Engineer: The target is a bacterial DUF985 domain-containing protein, with this sequence: MIFNKEEIIKHFGLEPLEFEGGYYKQTYIKSEGENIVSTCIYYLLTDDTKSILHRLKNDEIYHFYLGDPVQLTILGQNSKNIILGNNIFDGEQLQFVVRAREWQGSCLIKGGKWALLGTTMAPGFKLEDFELGIKEKLMIEYPKFSNEIKNLS

The starting minibinder is: QRRRRNMTRLEAIEELMRELHNAVKAANKTYDETDDETVTEIYDILYDGIEIARAELREIRRQ

Predicted structure:
Amino acid sequence: MIFNKEEIIKHFGLEPLEFEGGYYKQTYIKSEGENIVSTCIYYLLTDDTKSILHRLKNDEIYHFYLGDPVQLTILGQNSKNIILGNNIFDGEQLQFVVRAREWQGSCLIKGGKWALLGTTMAPGFKLEDFELGIKEKLMIEYPKFSNEIKNLS
Amino acid sequence: QRRRRNMTRLEAIEELMRELHNAVKAANKTYDETDDETVTEIYDILYDGIEIARAELREIRRQ
């Protein structure tokens, strides 16, 4: 890594993402009246932050830009872990779509320092579409992922 | 005399929803550390508040 997390935060003007975790900056918003057609953000995970389990009413497209690999946990009809990263020939993905209403959470792979991602939503992000996960309910519904749920709650 | 811009109803409900989410996050952390039944009751009340705010935000945007 050429840069540390503090330099990344300062360079992009990132702010803490209060209830989900990590750091972000909205870089794009298109509105038509009260409808938010699309939004894009930079999203930074660090060794001391996580994306706490949540779900959104609409699809969210992840883009891996820089840094260390990220484990993204998806809970739903086909629950799984995937790795966002640049090692594309070893199963790491540069882009991944979390489908509407799937639970999602993420953290750096052990030993990582930071990862800079982007996300795109269309329709765009609205706070009323955000739902924070309830640990006990998720563990009952997705018992095979109890360790991930404990880590991302 | 300088007038402050009143928050729109949308902005006001969004602000309340953000504060409720922060409280839910704190309650989750406290429950993980203590297993306290009272924290679970507080969590349920906060969640109900979030659902009220969510419904209202959706209604405002339909108008």

Analyst: All structures and outcomes here are computed predictions, not experimental measurements.

Engineer: Is binding preserved, improved or reduced after Arg61→Met in the binder?

Analyst: Reduced, the model predicts. Arg61, on the second helix, lies against target Lys126 and Glu128 and forms a salt bridge with the latter. Methionine cannot supply that charge, which may matter, though the variant has no reliable pose to confirm it. The starting design remains the incumbent.

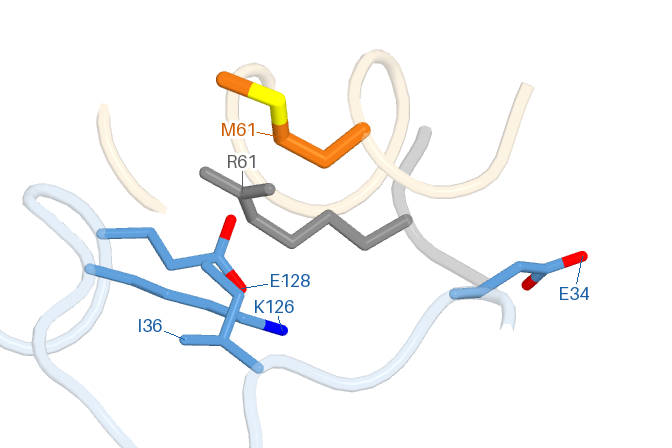
Binder Arg61→Met near target Lys126 and Glu128, with the old side chain gray, the new one orange and target residues blue. Only one of the repeated predictions is pictured each time, with dashes for its possible hydrogen bonds; the description keeps to bonds found in a majority of the models.

Engineer: Verdict on Arg18→Leu + Asp32→Gly + Arg61→Gly?

Analyst: Neutral in the prediction, so the incumbent stays. Leu18 keeps arginine's contacts with target Phe19 and Leu127. The glycines give up salt bridges to target Lys135 and Glu128, but binder Lys25 now reaches target Ile52, and binder Asn28 and Tyr31 meet Lys135. These gains may compensate, so Arg61's salt bridge is not indispensable in every setting.

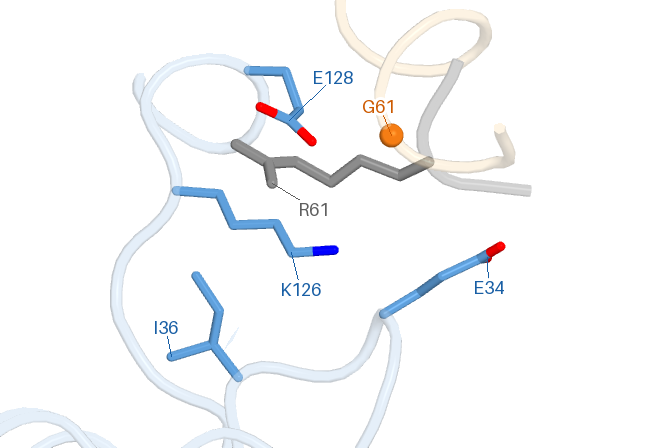
Arg61→Gly, with target Glu34, Lys126 and Glu128.

Engineer: Will the target be bound less tightly after Met17→Gln + Asn22→Phe + Leu57→Tyr?

Analyst: Yes, less tightly, by prediction. Met17, on the first helix, rests on target Leu127 and Glu128, Leu57 also meets Glu128, and Asn22 only grazes target Glu18 and Phe19. The new contacts are uncertain, and the blame cannot be divided from this candidate alone.

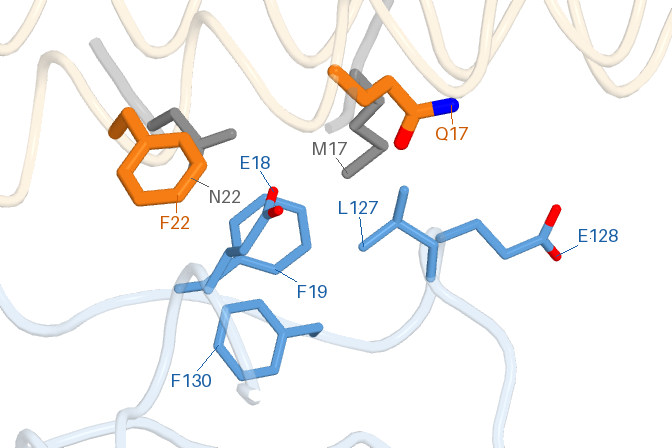
Met17→Gln and Asn22→Phe, with target Glu18, Phe19, Leu127 and Glu128.

Engineer: Does Glu14→Met + Arg18→Lys + Leu57→Lys + Arg58→Lys leave binding intact?

Analyst: No, it is expected to impair binding severely. The original residues cover target Phe19, Leu127 and Glu128, with Arg58 also hydrogen-bonding to the Glu128 backbone and pairing with target Asp129. No dependable pose emerges. Adding positive charge near these acidic residues is apparently not enough.

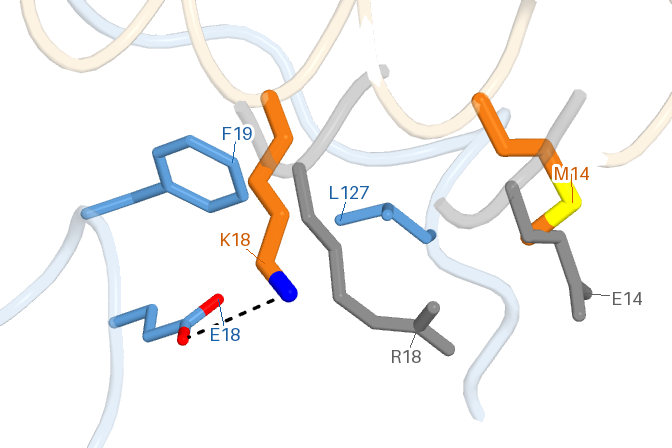
Arg18→Lys and Glu14→Met, with target Glu18, Phe19 and Leu127.

Engineer: Does Met17→Glu preserve, improve or reduce binding?

Analyst: Predicted binding is sharply reduced. The model cannot place this variant with confidence. I infer that a carboxylate is a poor replacement for methionine against the target's nonpolar Leu127, particularly with the negative Glu128 alongside.

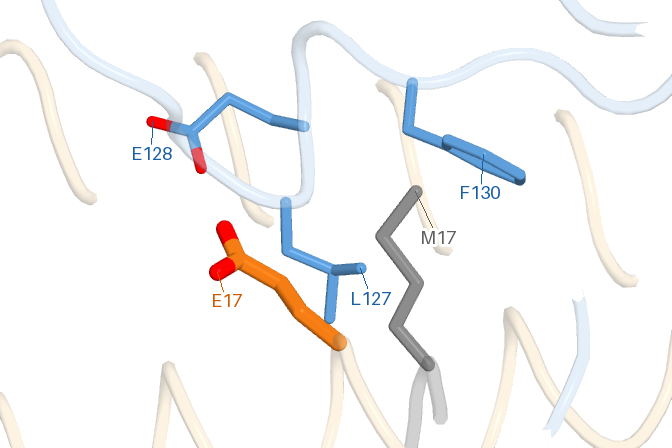
Met17→Glu laid onto the earlier design's pose, with target Leu127, Glu128 and Phe130.

Engineer: What is the verdict on Glu14→Arg?

Analyst: Detrimental, as modelled. Glu14 touches target Leu127 and sits near the like-charged Glu128, so reversing its charge looks attractive. Yet the pose becomes uncertain, and the contacts don't explain the loss.

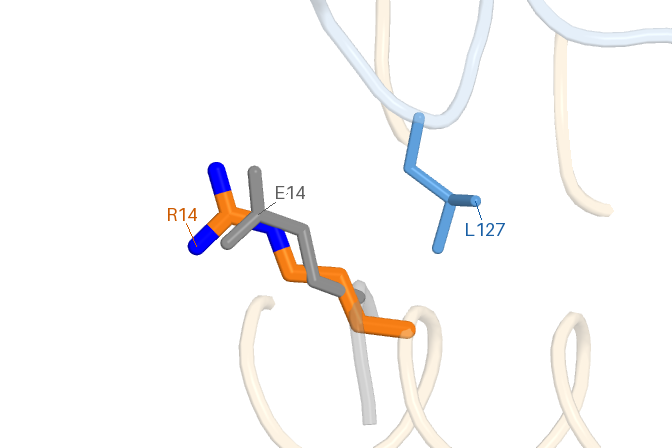
Glu14→Arg beside target Leu127.

Engineer: Is the target held less tightly with Leu57→Tyr alone?

Analyst: Yes, predicted binding is weaker. Leucine fits against target Glu128, whereas tyrosine yields no trustworthy pose, perhaps because its ring is too bulky there. This mutation could have contributed to the earlier loss in combination.

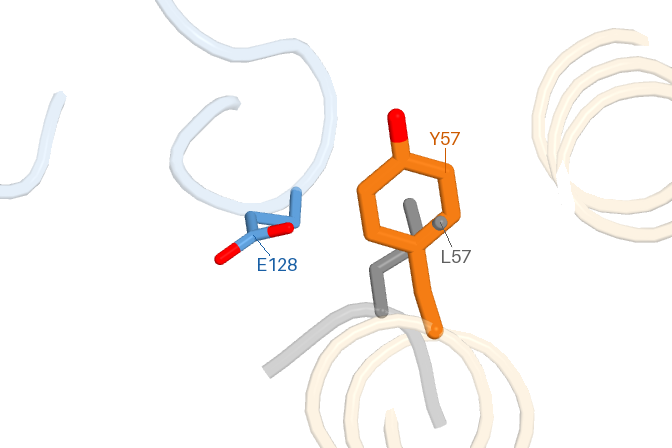
Leu57→Tyr beside target Glu128.

Engineer: Does binding survive Glu19→Ala + His21→Phe + Thr40→Lys?

Analyst: Yes, and the prediction improves, making this the incumbent. His21 touched target Phe19 and Phe130; Phe21 keeps those and adds Leu127 and Leu132. A nonpolar ring plausibly suits this hydrophobic patch better. Binder positions 19 and 40 make no lasting target contact before or after, but their share isn't isolated. Elsewhere, binder Asn22 gains a hydrogen bond to the target's Phe19 backbone, while binder Arg58 loses its salt bridge to Asp129.

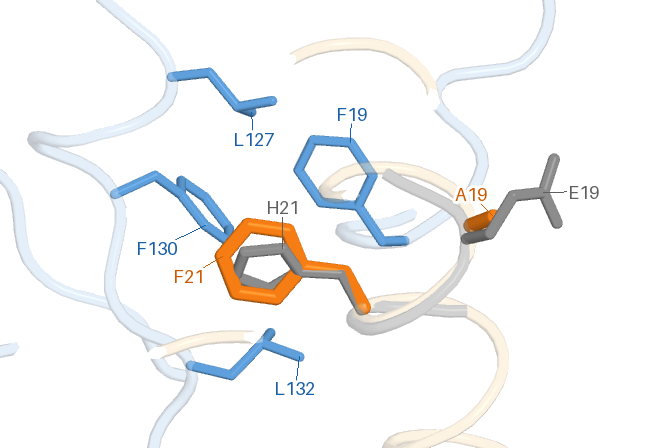
His21→Phe and Glu19→Ala, with target Phe19, Leu127, Phe130 and Leu132.

Engineer: Is binding preserved, improved or reduced following Arg54→Lys?

Analyst: Reduced, according to the model, so it isn't kept. Arg54, on the second helix, hydrogen-bonds to the backbone of target Glu128 and Phe130. Lysine still lies against Glu128 but keeps only the Phe130 bond, and binder Lys25 loses its hold on target Glu18 and Ile52. Arginine's broader hydrogen-bonding head may be useful in this setting.

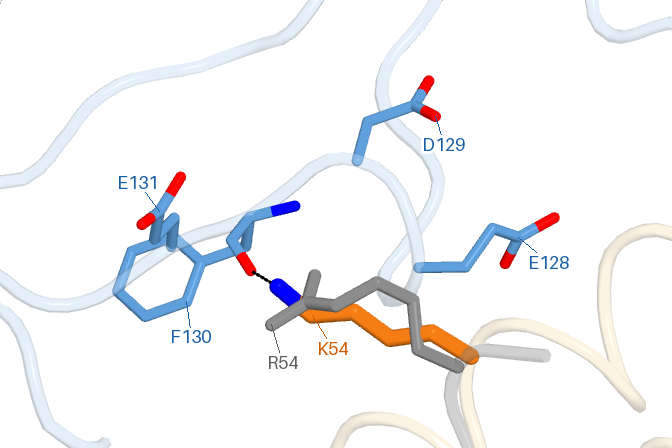
Arg54→Lys, with target Glu128, Asp129 and Phe130.

Engineer: Verdict on Met17→Leu + Arg18→Lys + Asp36→Lys + Arg54→Lys?

Analyst: Beneficial by prediction, and it becomes the incumbent. Leu17 keeps target Leu127 but leaves Glu128, Lys18 retains target Phe19 and Leu127, and Lys36 stays off the interface. Binder Asn28 gains hydrogen bonds to the backbone of target Gly133 and Lys135, and binder Val24 settles on Leu132. Since Lys54 was unfavorable alone, the other mutations presumably offset it or change its setting, though none can be credited individually.

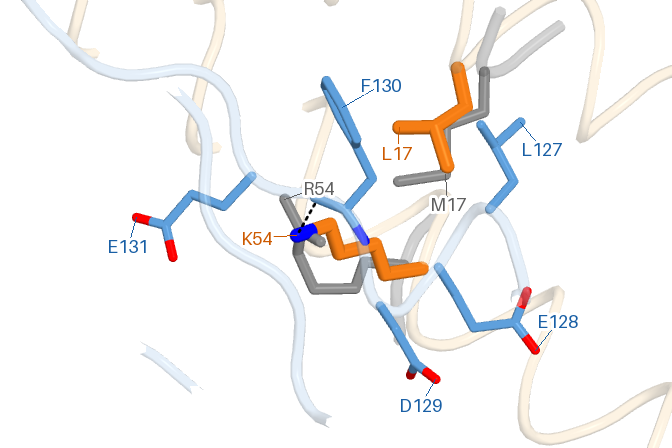
Arg54→Lys and Met17→Leu, with target Leu127, Glu128 and Phe130.

Engineer: Will binding be looser after Arg58→Ala?

Analyst: Yes, much looser in the model. Arg58 lies along target Glu128 and hydrogen-bonds to its backbone, while alanine hardly reaches it. The Asp129 salt bridge was already gone, so the loss probably reflects arginine's reach and backbone bond.

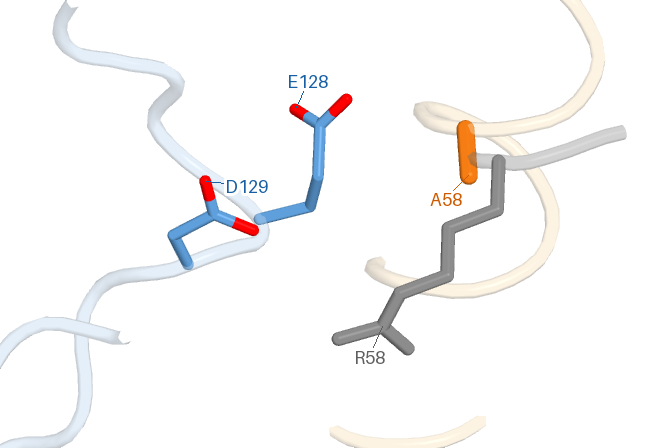
Arg58→Ala, with target Glu128 and Asp129.

Engineer: Does Phe21→Pro + Asp32→Asn + Tyr43→Phe + Leu57→Gly leave binding intact?

Analyst: No, predicted binding falls steeply, with no credible pose. The mutations remove the ring on the hydrophobic patch, the charge paired with target Lys135, the hydroxyl of the tyrosine on target Ile134, and the leucine against target Glu128. Proline and glycine may also destabilize the helices. These effects cannot be separated.

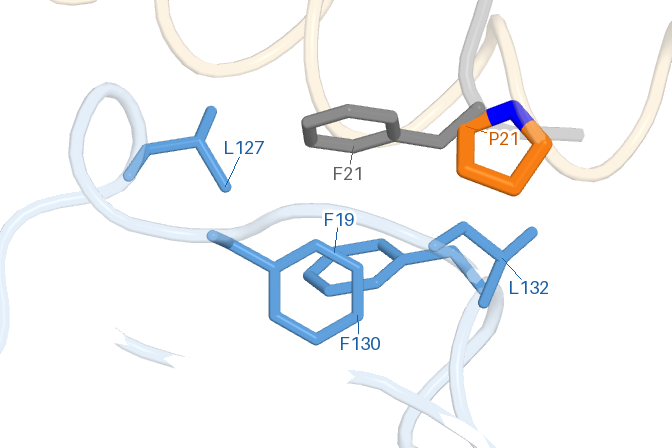
Phe21→Pro laid onto the earlier design's pose, with target Phe19, Leu127, Phe130 and Leu132.

Engineer: Is binding preserved, improved or reduced with Val24→Thr + Tyr43→Phe + Tyr47→Gln?

Analyst: The model has it reduced. Thr24 still meets target Leu132, and Phe43 still meets Ile134. Position 47 trades a glancing contact with target Glu131 for one with Ile134. Threonine's hydroxyl may suit a leucine neighbor poorly, but such similar contacts offer no clear explanation.

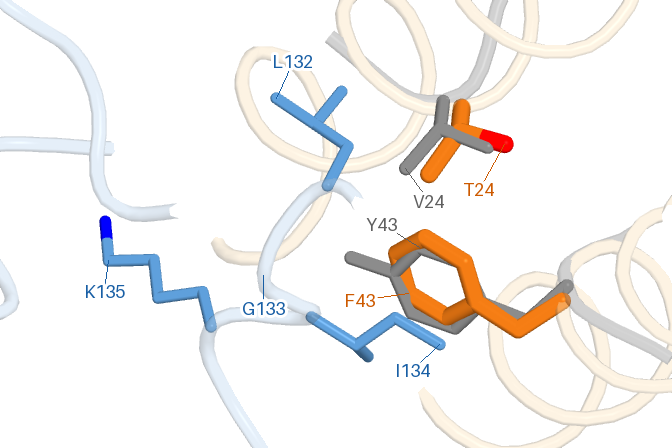
Val24→Thr and Tyr43→Phe, with target Leu132 and Ile134.

Engineer: Your verdict on Glu14→Leu + Leu17→Phe + Phe21→Leu + Asn22→Gln?

Analyst: Detrimental, the prediction says. Phe17 adds contact with target Glu128, and Gln22 stays on target Phe19, but Leu21 loses target Leu127 and Leu14 only brushes it. Binder Lys25 and Lys54 also lose their hydrogen bonds to the target backbone. Thinner coverage of Leu127 may contribute, suggesting that nonpolar side chains still need the right shape.

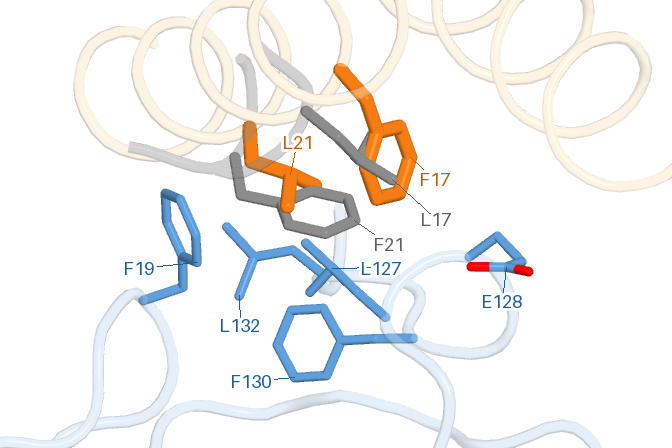
Phe21→Leu and Leu17→Phe, with target Phe19, Leu127, Glu128 and Phe130.

Engineer: Will the target be bound less tightly after Lys18→Ile + Asn28→Trp + Tyr43→Phe + Lys54→Asn?

Analyst: Yes, far less tightly, as computed, and the pose is unresolved. Lys18 covered target Phe19 and Leu127, and Tyr43 touched Ile134. Tryptophan is unlikely to reproduce Asn28's bonds to the target backbone at Gly133 and Lys135, and Asn54 may be too short to reach Phe130. Any of these could contribute.

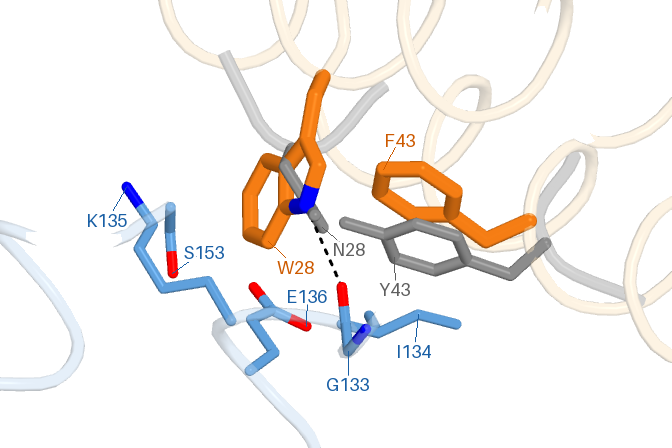
Asn28→Trp and Tyr43→Phe, with target Gly133, Ile134, Lys135 and Glu136.

Engineer: Does Tyr31→Ser leave binding intact?

Analyst: Yes, and it improves predicted binding, so this is the new incumbent. Tyr31, on the first helix, leaned on target Glu136, whereas serine hydrogen-bonds to it. Binder Tyr43 now bonds to Glu136 too, and the backbone of binder Asn28 bonds to target Lys135. The smaller side chain seems to let this polar network form, despite bringing binder Asp32 near the like-charged Glu136.

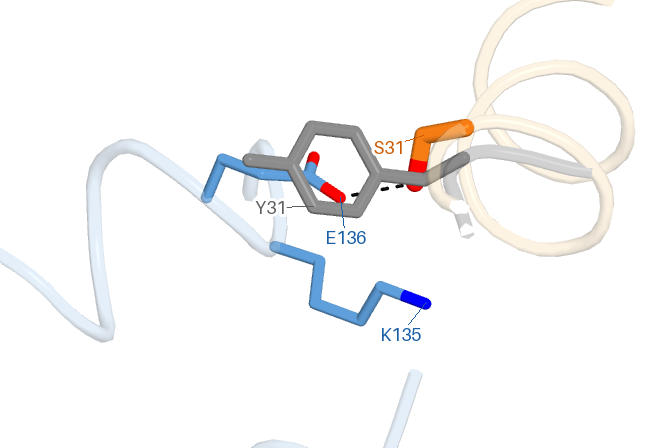
Tyr31→Ser, with target Lys135 and Glu136.

Engineer: Does Gly49→Pro preserve, improve or reduce binding?

Analyst: It greatly reduces predicted binding, leaving no well-defined pose. Gly49 has no stable contact with the target, but it lies within the second helix. Proline probably distorts that helix and displaces the residues that do touch.

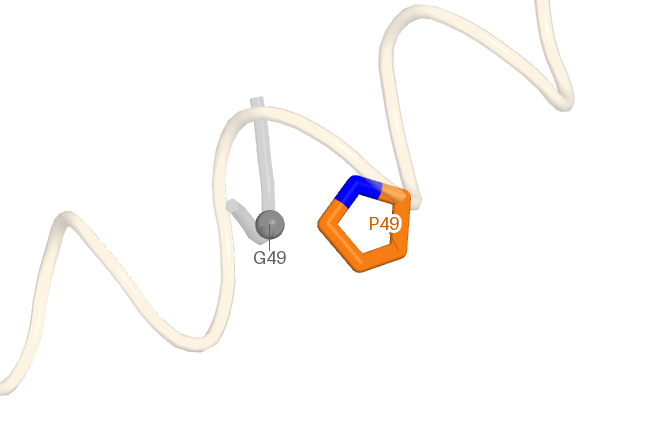
Gly49→Pro laid onto the earlier design's pose, with no target residue close enough to draw.

Engineer: Verdict on Glu14→Asp + Phe21→Asp + Arg61→Leu?

Analyst: Strongly detrimental in the model, which finds no convincing pose. Position 14 is shortened beside target Leu127, and position 61 loses the charge paired with target Glu128. I suspect Asp21 most, since it puts a charge where the ring met target Phe19, Leu127 and Phe130, but it isn't isolated.

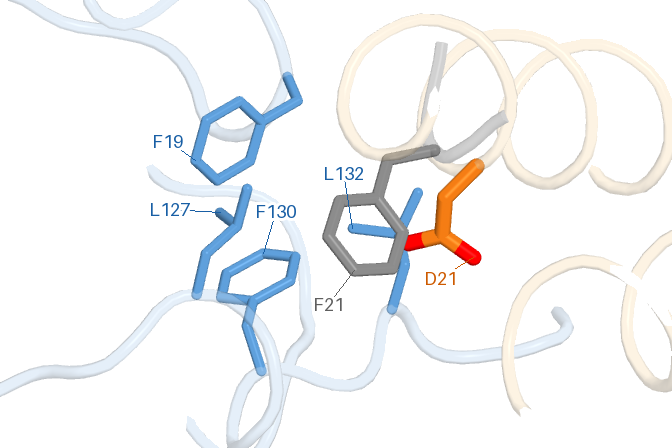
Phe21→Asp laid onto the earlier design's pose, with target Phe19, Leu127, Phe130 and Leu132.

Engineer: Which design is best overall?

Analyst: The incumbent carrying Met17→Leu + Arg18→Lys + Glu19→Ala + His21→Phe + Tyr31→Ser + Asp36→Lys + Thr40→Lys + Arg54→Lys. It is predicted to bind far better than the start, with a confidently modelled interface. Its sequence is: QRRRRNMTRLEAIEELLKALFNAVKAANKTSDETDKETVKEIYDILYDGIEIAKAELREIRRQ

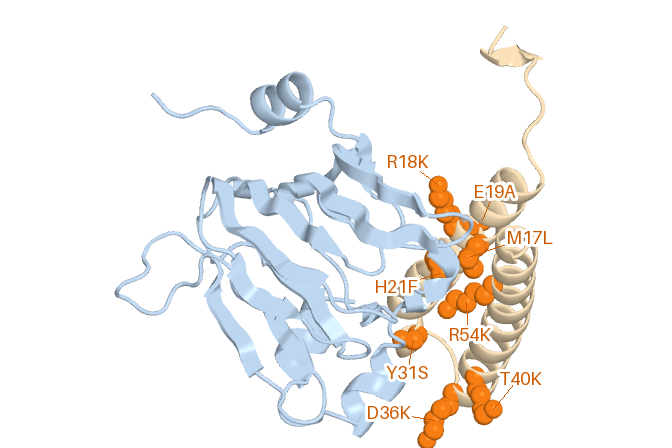
The whole final complex, with the target pale blue, the binder pale orange and side chains that differ from the start as orange spheres.

Engineer: What does this target want from a binder?

Analyst: The predictions favor nonpolar cover for target Phe19, Leu127, Phe130 and Leu132. The binder's first helix provides it through an aromatic Phe21, with Leu17, Val24 and the aliphatic parts of Glu14 and Lys18 around it.

Around target Glu128, they favor long, basic side chains from the second helix: Arg58 and Lys54 reach the target backbone, and Arg61 makes a salt bridge, with Leu57 alongside. At position 54, arginine did better in the direct comparison.

Along target Gly133 to Glu136, they favor compact polar partners, namely binder Asn28, Ser31 and Asp32, while Tyr43 and Tyr47 cover Ile134 and add hydrogen bonds.

They disfavor acidic residues facing the hydrophobic patch, arginine at binder position 14, tyrosine at 57, trimming Arg58 to alanine, and proline within a helix, even away from the interface.